# Nanobody against *Paracoccaceae* succinate dehydrogenase: the interface, change by change

The surface that the binder covers is mostly greasy: several helices lie side by side, and a short loop runs along one edge. Alanine, valine, isoleucine, leucine and phenylalanine make up most of it, with a few polar side chains among them. The protein is annotated as succinate dehydrogenase, an enzyme that oxidises succinate to fumarate, and the chain modelled may be only one domain of it. The structures are models, and every shift in binding is a computed estimate, not a laboratory result.

Target sequence: MLRVGIMIGFVALAGCGGGAVQQSAEDVARAAAKTVVNTAVQSQFPALNASMVTDCIIDNASLDEVLLISKDAVTASPTAQTIAMVSDIANRPGTIQCFADKGTALLAK

Starting nanobody (VHH): QVQLQESGGGLVQAGGSLRLSCAASGNISSSFLDGWYRQAPGKEREFVAAIFLGGIAIYADSVKGRFTISRDNAKNTVYLQMNSLKPEDTAVYYCASGAIGYWGQGTQVTVSS

Computed backbone of the complex, before any changes:
């Protein structure tokens, strides 16, 4: 009776291939990437609302860029690759518009 | 590769003025956020001033009213005009470009009484 044992295996395997695994991995990577950028912004520009600056940057990043930035979450400072990538993202029209829309709200207080 | 070069530091008497410059080289043709910070011997690095693309500037309380940050976008250069200098302003001044940063080597500012 091969069918009964396989049915139990199908339930376990169905959970592995779904979009939930991809969405969860992306969410983790975005959170890690935001930590990297937020820490650096707060350290470099403490007069700014680092979370707002970070949100503008990471929300305009591709998944590939988020994954690369997130690798620095385990280091004390960002790599040269991450610095260059964040600079590219920060100069995108969408990111610049995000900063312009927030205006003086980007100031800490 | 981006390189930042600070200039304009030196020795000045209290009450004097200096103008610092930060020129970026390489392919960072527009930065949305540039700034200055300083570090005195034995102290932690201190934020001084920042300027957004579009001209919004912010200052540390210790320099507000005495220092002015500005940007010349055509030259890709950031300036810090420092007036009414005090001995407490003595530090190495570093520029930063981008939200997270490229750093210069720094320029020494020494204010004597």
């Amino acid at each position: 009776m091969l069918r009964v044992g396989i049915m139990i295996g199908f339930v376990a395997l169905a959970g592995c291939g779904g979009g939930a695994v991809q969405q969860s991995a992306e969410d983790v990577a975005r959170a890690a990437a935001k930590t990297v950028v937020n820490t650096a912004v707060q350290s470099q520009f403490p007069a700014l609302n680092a979370s707002m600056v970070t949100d503008c940057i990471i929300d305009n990043a591709s998944l590939d860029e988020v994954l690369l930035i997130s690798k620095d979450a385990v280091t004390a400072s960002p790599t040269a690759q991450t610095i260059a990538m964040v600079s590219d993202i920060a100069n995108r029209p969408g990111t610049i518009q995000c900063f312009a829309d927030k205006g003086t709200a980007l100031l800490a207080k | 590769q981006v390189q930042l070069q600070e200039s304009g530091g030196g020795l000045v008497q209290a009450g004097g003025s200096l103008r610092l410059s930060c020129a970026a080289s390489g392919n960072i043709s527009s930065s949305f956020l540039d700034g200055w910070y300083r570090q005195a011997p034995g102290k932690e690095r201190e934020f001084v001033a920042a300027i957004f693309l579009g001209g919004i500037a912010i200052y540390a309380d210790s320099v507000k009213g005495r220092f002015t940050i500005s940007r010349d976008n055509a030259k890709n250069t950031v300036y810090l005009q420092m007036n009414s200098l005090k001995p407490e302003d003595t530090a190495v001044y570093y520029c930063a470009s981008g939200a997270i940063g490229y750093w210069g080597q720094g320029t020494q500012v020494t204010v004597s009484s």

Residues are numbered sequentially along each chain, not by an antibody scheme. In the starting design, binder residues F32 and L33 (CDR1) and A50, F52, I56 and I58 (CDR2) lie against the target's F45–L48 loop and the helical residues A90, F99, L106 and L107. I100 (CDR3) sits among the target's A40, V41, P78 and V86. This design is the first reference.

## Three loops on a greasy face

The variant F32H/F52I is expected to be a much weaker binder, so the reference stays. In the reference, F32 packs against the target's A90 and F99, and F52 against L48 and L106. The model finds no reliable placement for the variant, so its contacts cannot explain the result. Histidine is more polar than phenylalanine and isoleucine lacks a ring, so either change may weaken a greasy contact; the pair cannot be separated.

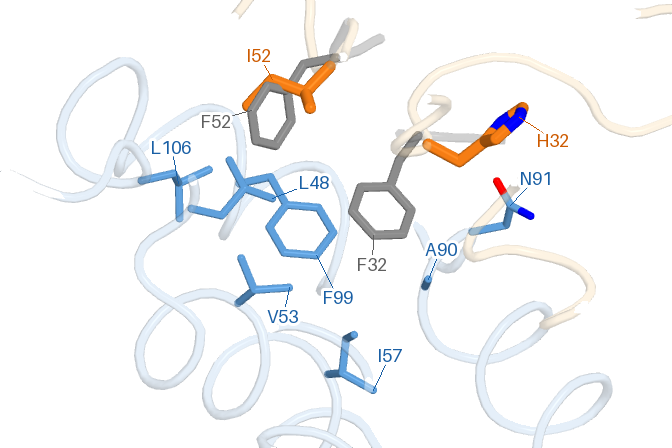
Close-up of F32H/F52I laid onto the earlier design's pose, with target residues L48, V53, I57, A90, N91, F99 and L106; the old side chains are gray, the new ones orange and the target's residues blue. Dashes in these pictures mark polar contacts in a single prediction; the text follows the consensus of the predictions, so the two can differ.

A96G/G98R, in CDR3, makes the modelled interface deteriorate badly, and the reference is kept. A96 rests on the target's Q44, while G98 only grazes Q44 and F45. Again no dependable pose emerges. One possible reason is that arginine brings length and positive charge to a spot beside F45 where there was no side chain at all, though the loss of A96's methyl group may also matter.

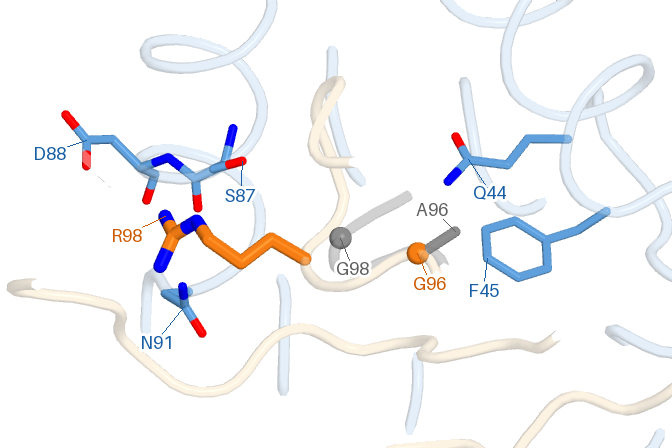
Close-up of A96G/G98R laid onto the earlier design's pose, with target residues Q44, F45, S87, D88 and N91.

L33F changes a single CDR1 residue, and predicted binding is greatly reduced; the reference is unchanged. L33 packs against the target's F45 and L48. Phenylalanine is just as greasy, so loss of hydrophobic character is not the problem. More likely its larger, flat ring does not fit where the compact, branched leucine does, but the variant has no trustworthy pose to confirm this.

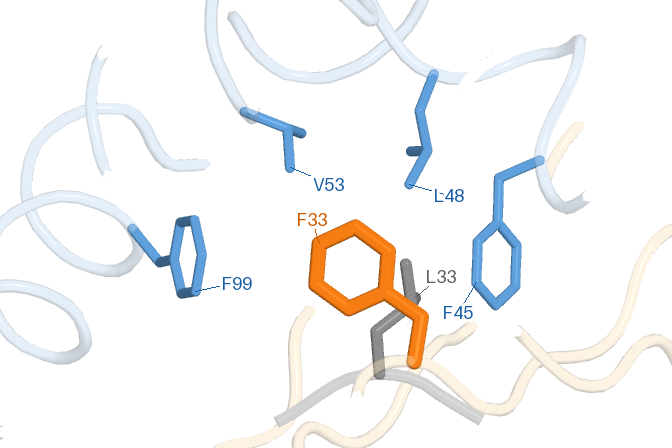
Close-up of L33F, with target residues F45, L48, V53 and F99.

## The tip of CDR3

G98S/I100F is far superior to the reference by the score and replaces it, so both changes are carried forward. The changed residues themselves touch the target only lightly: S98 grazes A40 and F45, and F100 grazes Q44, whereas I100 had packed against four target residues. The binder as a whole shifts. F32 now reaches the target's V41 and I57 but leaves F99, the backbone of S30 hydrogen-bonds to S87, and the contacts of A96 with Q44 and Y102 with I83 are lost. The predicted gain therefore seems to come from the new placement more than from direct contact by S98 or F100. Which change drives it is unknown.

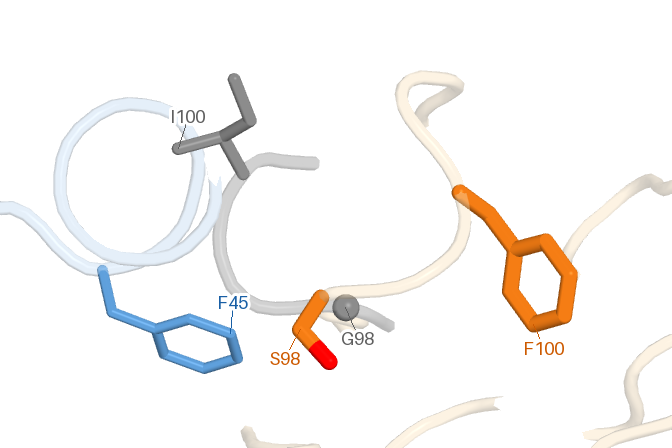
Close-up of G98S/I100F, with the old binder laid onto the new pose and target residue F45.

## The CDR2 ridge

L53R/I56S is expected to reduce affinity severely, and the reference holds. In the shifted pose, L53 packs against the target's S87 and N91, and I56 against I96, F99 and A100. R53 keeps N91 but loses S87, while S56 merely brushes I96 and F99. A small polar serine probably offers little to such a greasy pocket; how much the arginine adds to the loss is not resolved.

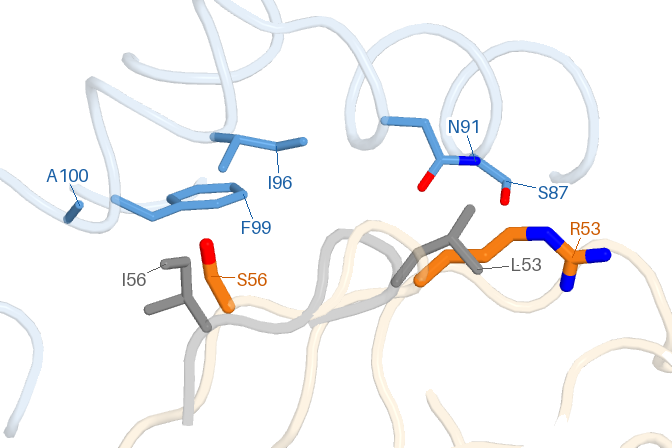
Close-up of L53R/I56S, with target residues S87, N91, I96, F99 and A100.

L53I improves predicted binding plainly, and the variant becomes the reference. I53 keeps the target's N91 and exchanges S87 for A90. Elsewhere, A50 gains a contact with F45 and I58 one with L48, while F32 gives up A90. Leucine and isoleucine are equally greasy and equal in size, so the difference probably lies in shape: isoleucine branches closer to the backbone.

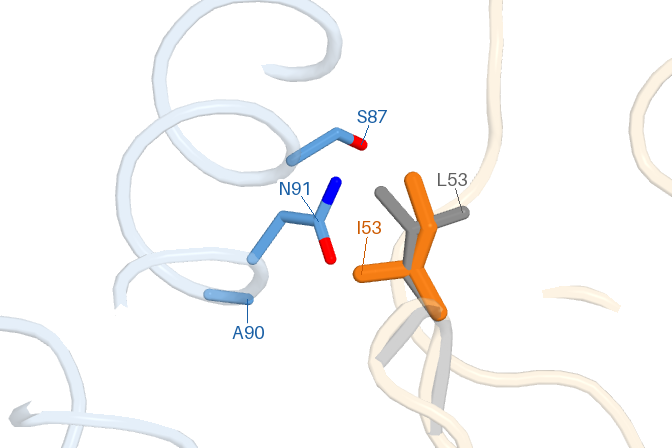
Close-up of L53I, with target residues S87, A90 and N91.

With F52L/S97L, the modelled interface deteriorates sharply, and the reference remains. F52 packs against the target's V53, F99 and L106; L52 keeps only F99. S97, which grazes Q44 and F45, becomes a leucine that grazes Q44 alone. New contacts from L33 to V41, A96 to Q44 and F100 to I83 do not make up for this. The smaller, ringless leucine may cover too little at position 52, but S97L could share the blame.

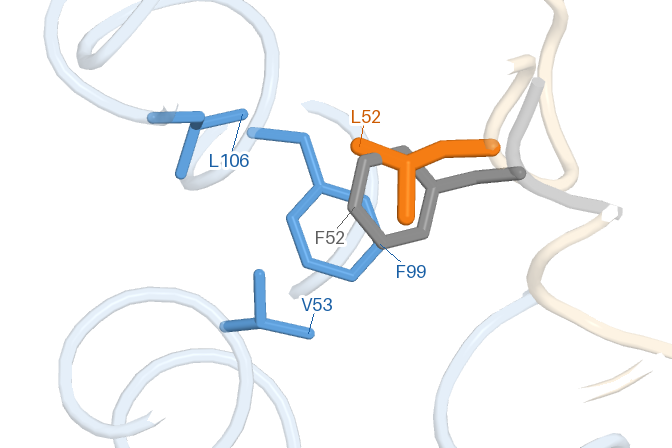
Close-up of F52L, with target residues V53, F99 and L106.

A50W/F52M is far inferior by the score, so nothing is carried forward. A50 is a small residue against the target's F45, and F52 fills the space by V53, F99 and L106. The model settles on no convincing pose. Tryptophan is much larger than alanine and may simply not fit, while methionine again removes the ring at position 52; the two effects are not separated.

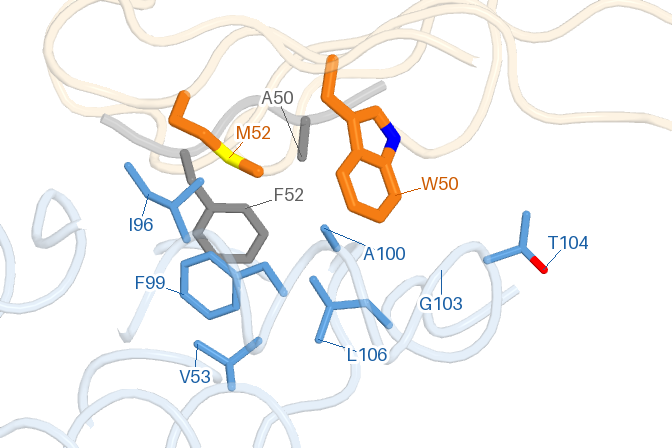
Close-up of A50W/F52M, with target residues V53, I96, F99, A100, G103, T104 and L106.

## CDR1 and its neighbours

S29A/G101P leaves predicted binding essentially unchanged, and the reference is retained. S29 has no steady partner on the target, whereas A29 packs against I83. P101 grazes Q44 just as G101 does. I58 loses its contact with L48, which may offset the small greasy contact gained at position 29.

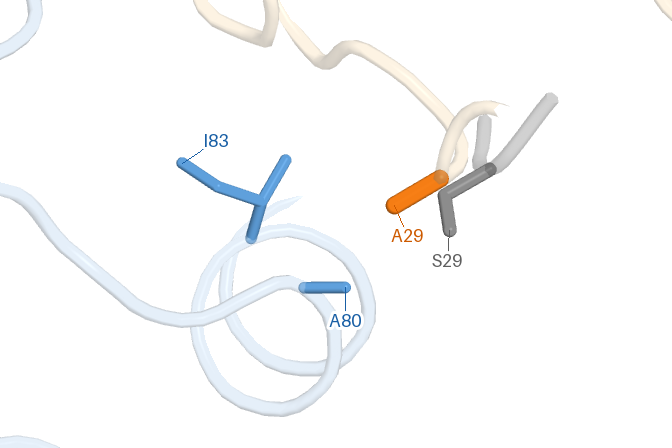
Close-up of S29A, with target residues A80 and I83.

S31H/G35E is expected to be a far weaker binder, and the reference stands. Both original residues touch the target only slightly, S31 at S87 and G35 at F45. No reliable pose is found for the variant, so its contacts say nothing about the cause. Glutamate does place a bulky negative charge close to a phenylalanine, which is a plausible source of trouble, but histidine's part remains open.

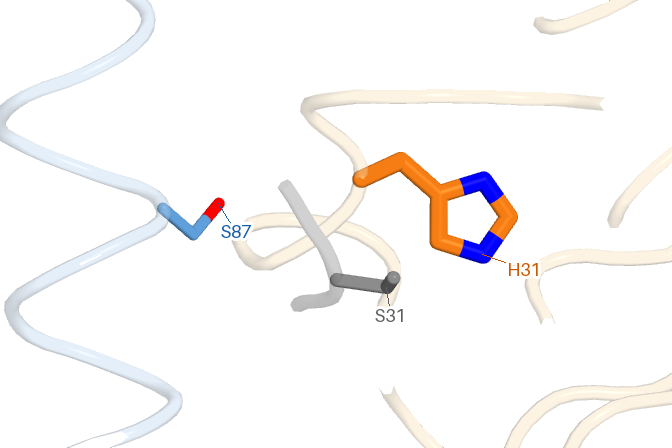
Close-up of S31H, with target residue S87.

F52Y/A99P brings a large predicted loss of affinity, leaving the reference as it was. Tyrosine keeps the ring of F52 but adds a hydroxyl group, which may be unwelcome among the target's V53, F99 and L106. A99, which only grazes I83, becomes a rigid proline that could disturb the loop. Without a confident pose, neither explanation can be preferred.

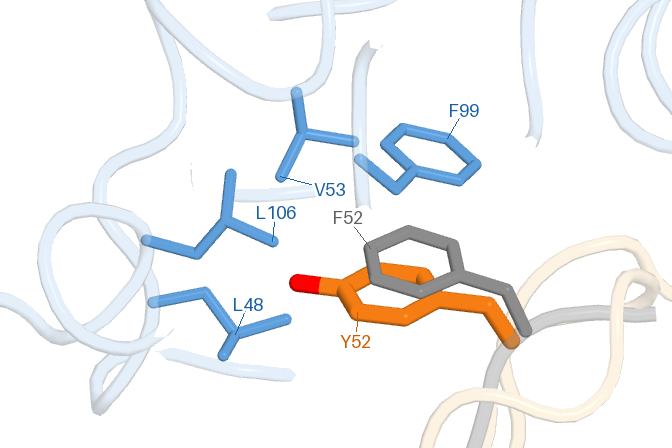
Close-up of F52Y, with target residues L48, V53, F99 and L106.

## CDR2 against the helices, with CDR1 and CDR3 at its sides

I56F makes the modelled interface worse, though not drastically, and is not adopted. I56 packs against the target's I96, F99 and A100. F56 holds on to F99 and A100, swaps I96 for G103, and I58 loses L48. The ring is greasy but larger than isoleucine, and probably fits this place less well.

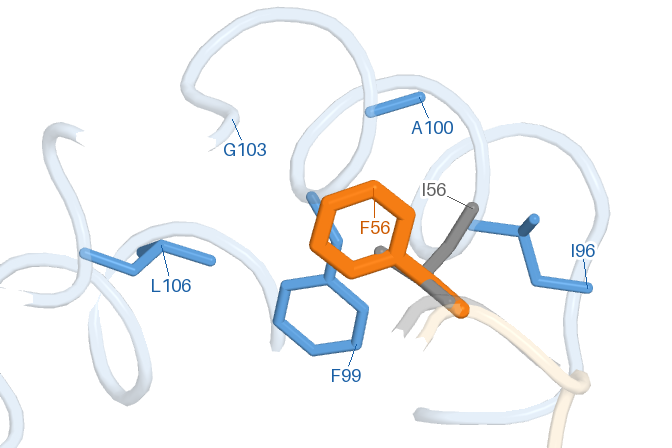
Close-up of I56F, with target residues I96, F99, A100, G103 and L106.

G54T/S97R is much the weaker binder by prediction, and the reference is kept. T54 gains a real contact with the target's I96, where G54 had only grazed I96 and N91. R97 keeps a light touch on Q44 but loses F45. The whole pose moves: F32 picks up A90, while A50 loses F45 and I58 loses L48. The added bulk at 54 or the charge at 97 may push the binder out of place, and the data do not say which.

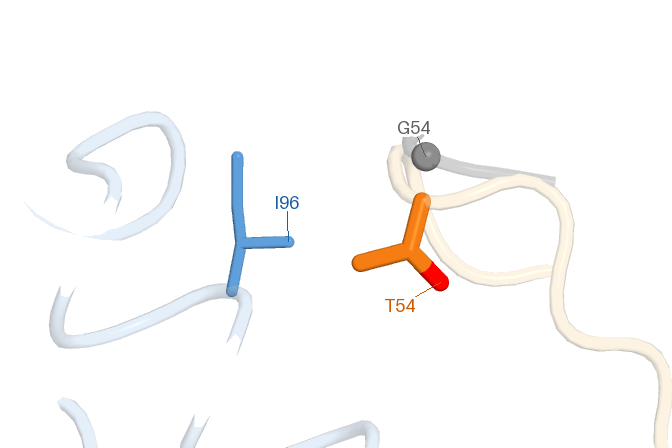
Close-up of G54T, with the old binder laid onto the new pose and target residue I96.

L33M/S97P is predicted to bind far less well, so the reference does not change. L33 sits against the target's F45 and L48, and S97 grazes Q44 and F45. The variant has no dependable pose. Methionine is greasy but unbranched, so it may not match leucine's shape; proline's rigidity in CDR3 is an equally possible cause.

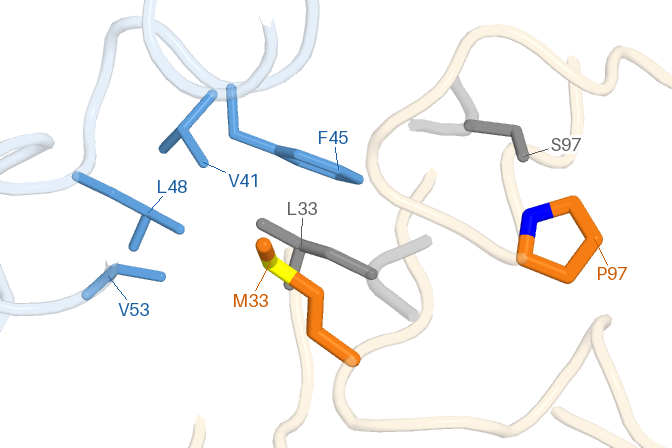
Close-up of L33M/S97P, with target residues V41, F45, L48 and V53.

I53F is inferior to the reference by the score, by a clear but moderate margin, and is set aside. I53 packs against the target's A90 and N91; F53 keeps N91 and trades A90 for S87. F32 gains A40 and L33 gains V41, yet I58 loses L48. The bulkier ring probably suits this position less than a compact branched side chain.

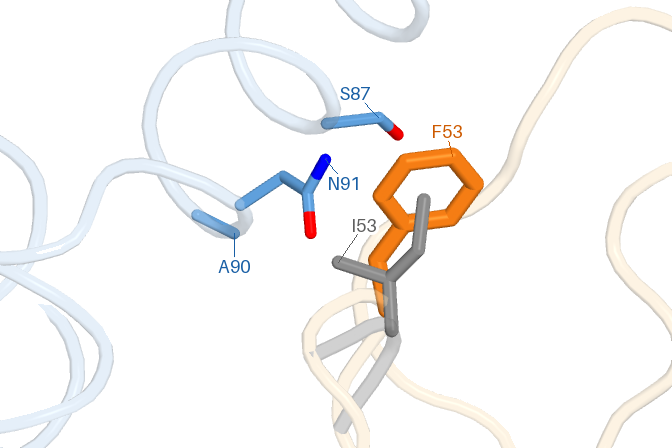
Close-up of I53F, with target residues S87, A90 and N91.

## S30, I53 and the target's S87

S30G has almost no effect on predicted affinity, and the reference stays in place. The hydrogen bond to the target's S87 comes from the backbone of residue 30, not from its side chain. G30 still makes it, which fits the neutral result.

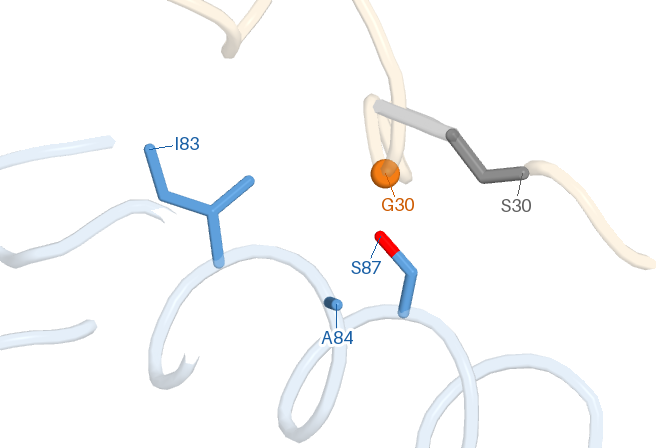
Close-up of S30G, with target residues I83, A84 and S87.

I53V/A99D scores about level with the reference, which is therefore kept. V53 packs against the target's I96 and F99 instead of A90 and N91, and D99 grazes I83 as A99 did. F32 loses V41 and its contacts with S87, including a backbone hydrogen bond, but gains A90 and F99, and A50 gains L48. These losses and gains may roughly cancel. Valine, like isoleucine, is compact and branched near the backbone.

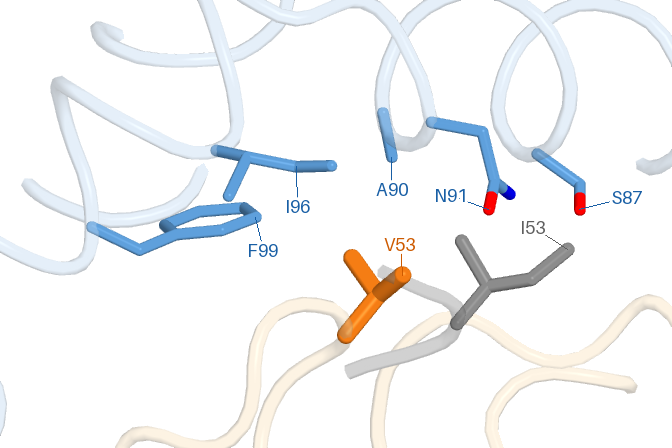
Close-up of I53V, with target residues S87, A90, N91, I96 and F99.

## The assembled interface

The best design overall is the start with G98S, I100F and L53I, and it is predicted to bind far better than the start.

Best design: QVQLQESGGGLVQAGGSLRLSCAASGNISSSFLDGWYRQAPGKEREFVAAIFIGGIAIYADSVKGRFTISRDNAKNTVYLQMNSLKPEDTAVYYCASSAFGYWGQGTQVTVSS

Its modelled interface is confident. F32 packs against the target's V41, I57, V86 and S87, and the backbones of S30 and F32 both hydrogen-bond to S87. L33, Y37, A50 and A96 gather around F45, F47 and I58 cover the loop and L107, and W103 hydrogen-bonds to Q44.

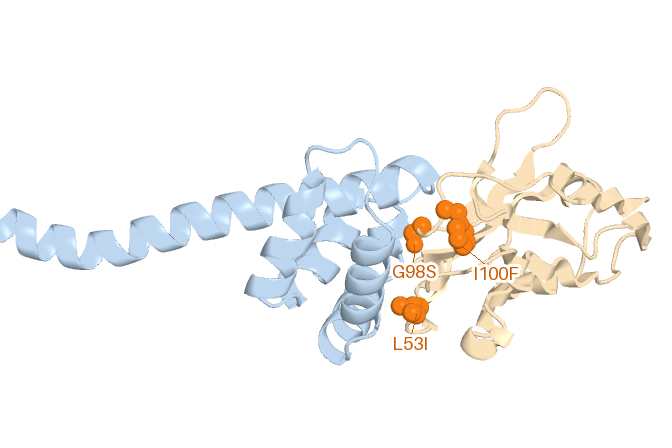
The whole final complex, with the target pale blue, the binder pale orange and the side chains that differ from the start shown as orange spheres.

## What this target wants from a binder

The predictions favor a greasy, closely fitted surface built mainly from CDR1 and CDR2. Position 33 favors leucine, since phenylalanine alone is strongly unfavorable and methionine fails in a pair. Position 53 favors a compact branched side chain: isoleucine beats leucine and phenylalanine, and valine holds level alongside A99D. Position 56 favors isoleucine; phenylalanine costs something, and serine fails in a pair.

Position 52 appears to want phenylalanine, as isoleucine, leucine, methionine and tyrosine all accompany large losses, but always with a second change. Phenylalanine at 32 and a small residue at 50 look sensible on the same limited evidence.

In CDR3, serine at 98 with phenylalanine at 100 is favored as a pair, apparently through the pose it allows. Near the target's F45, it seems wise to avoid added charge or bulk at positions 35, 97 and 98, though no variant tests these alone. Position 30 needs its backbone more than its side chain, so it offers freedom for other aims.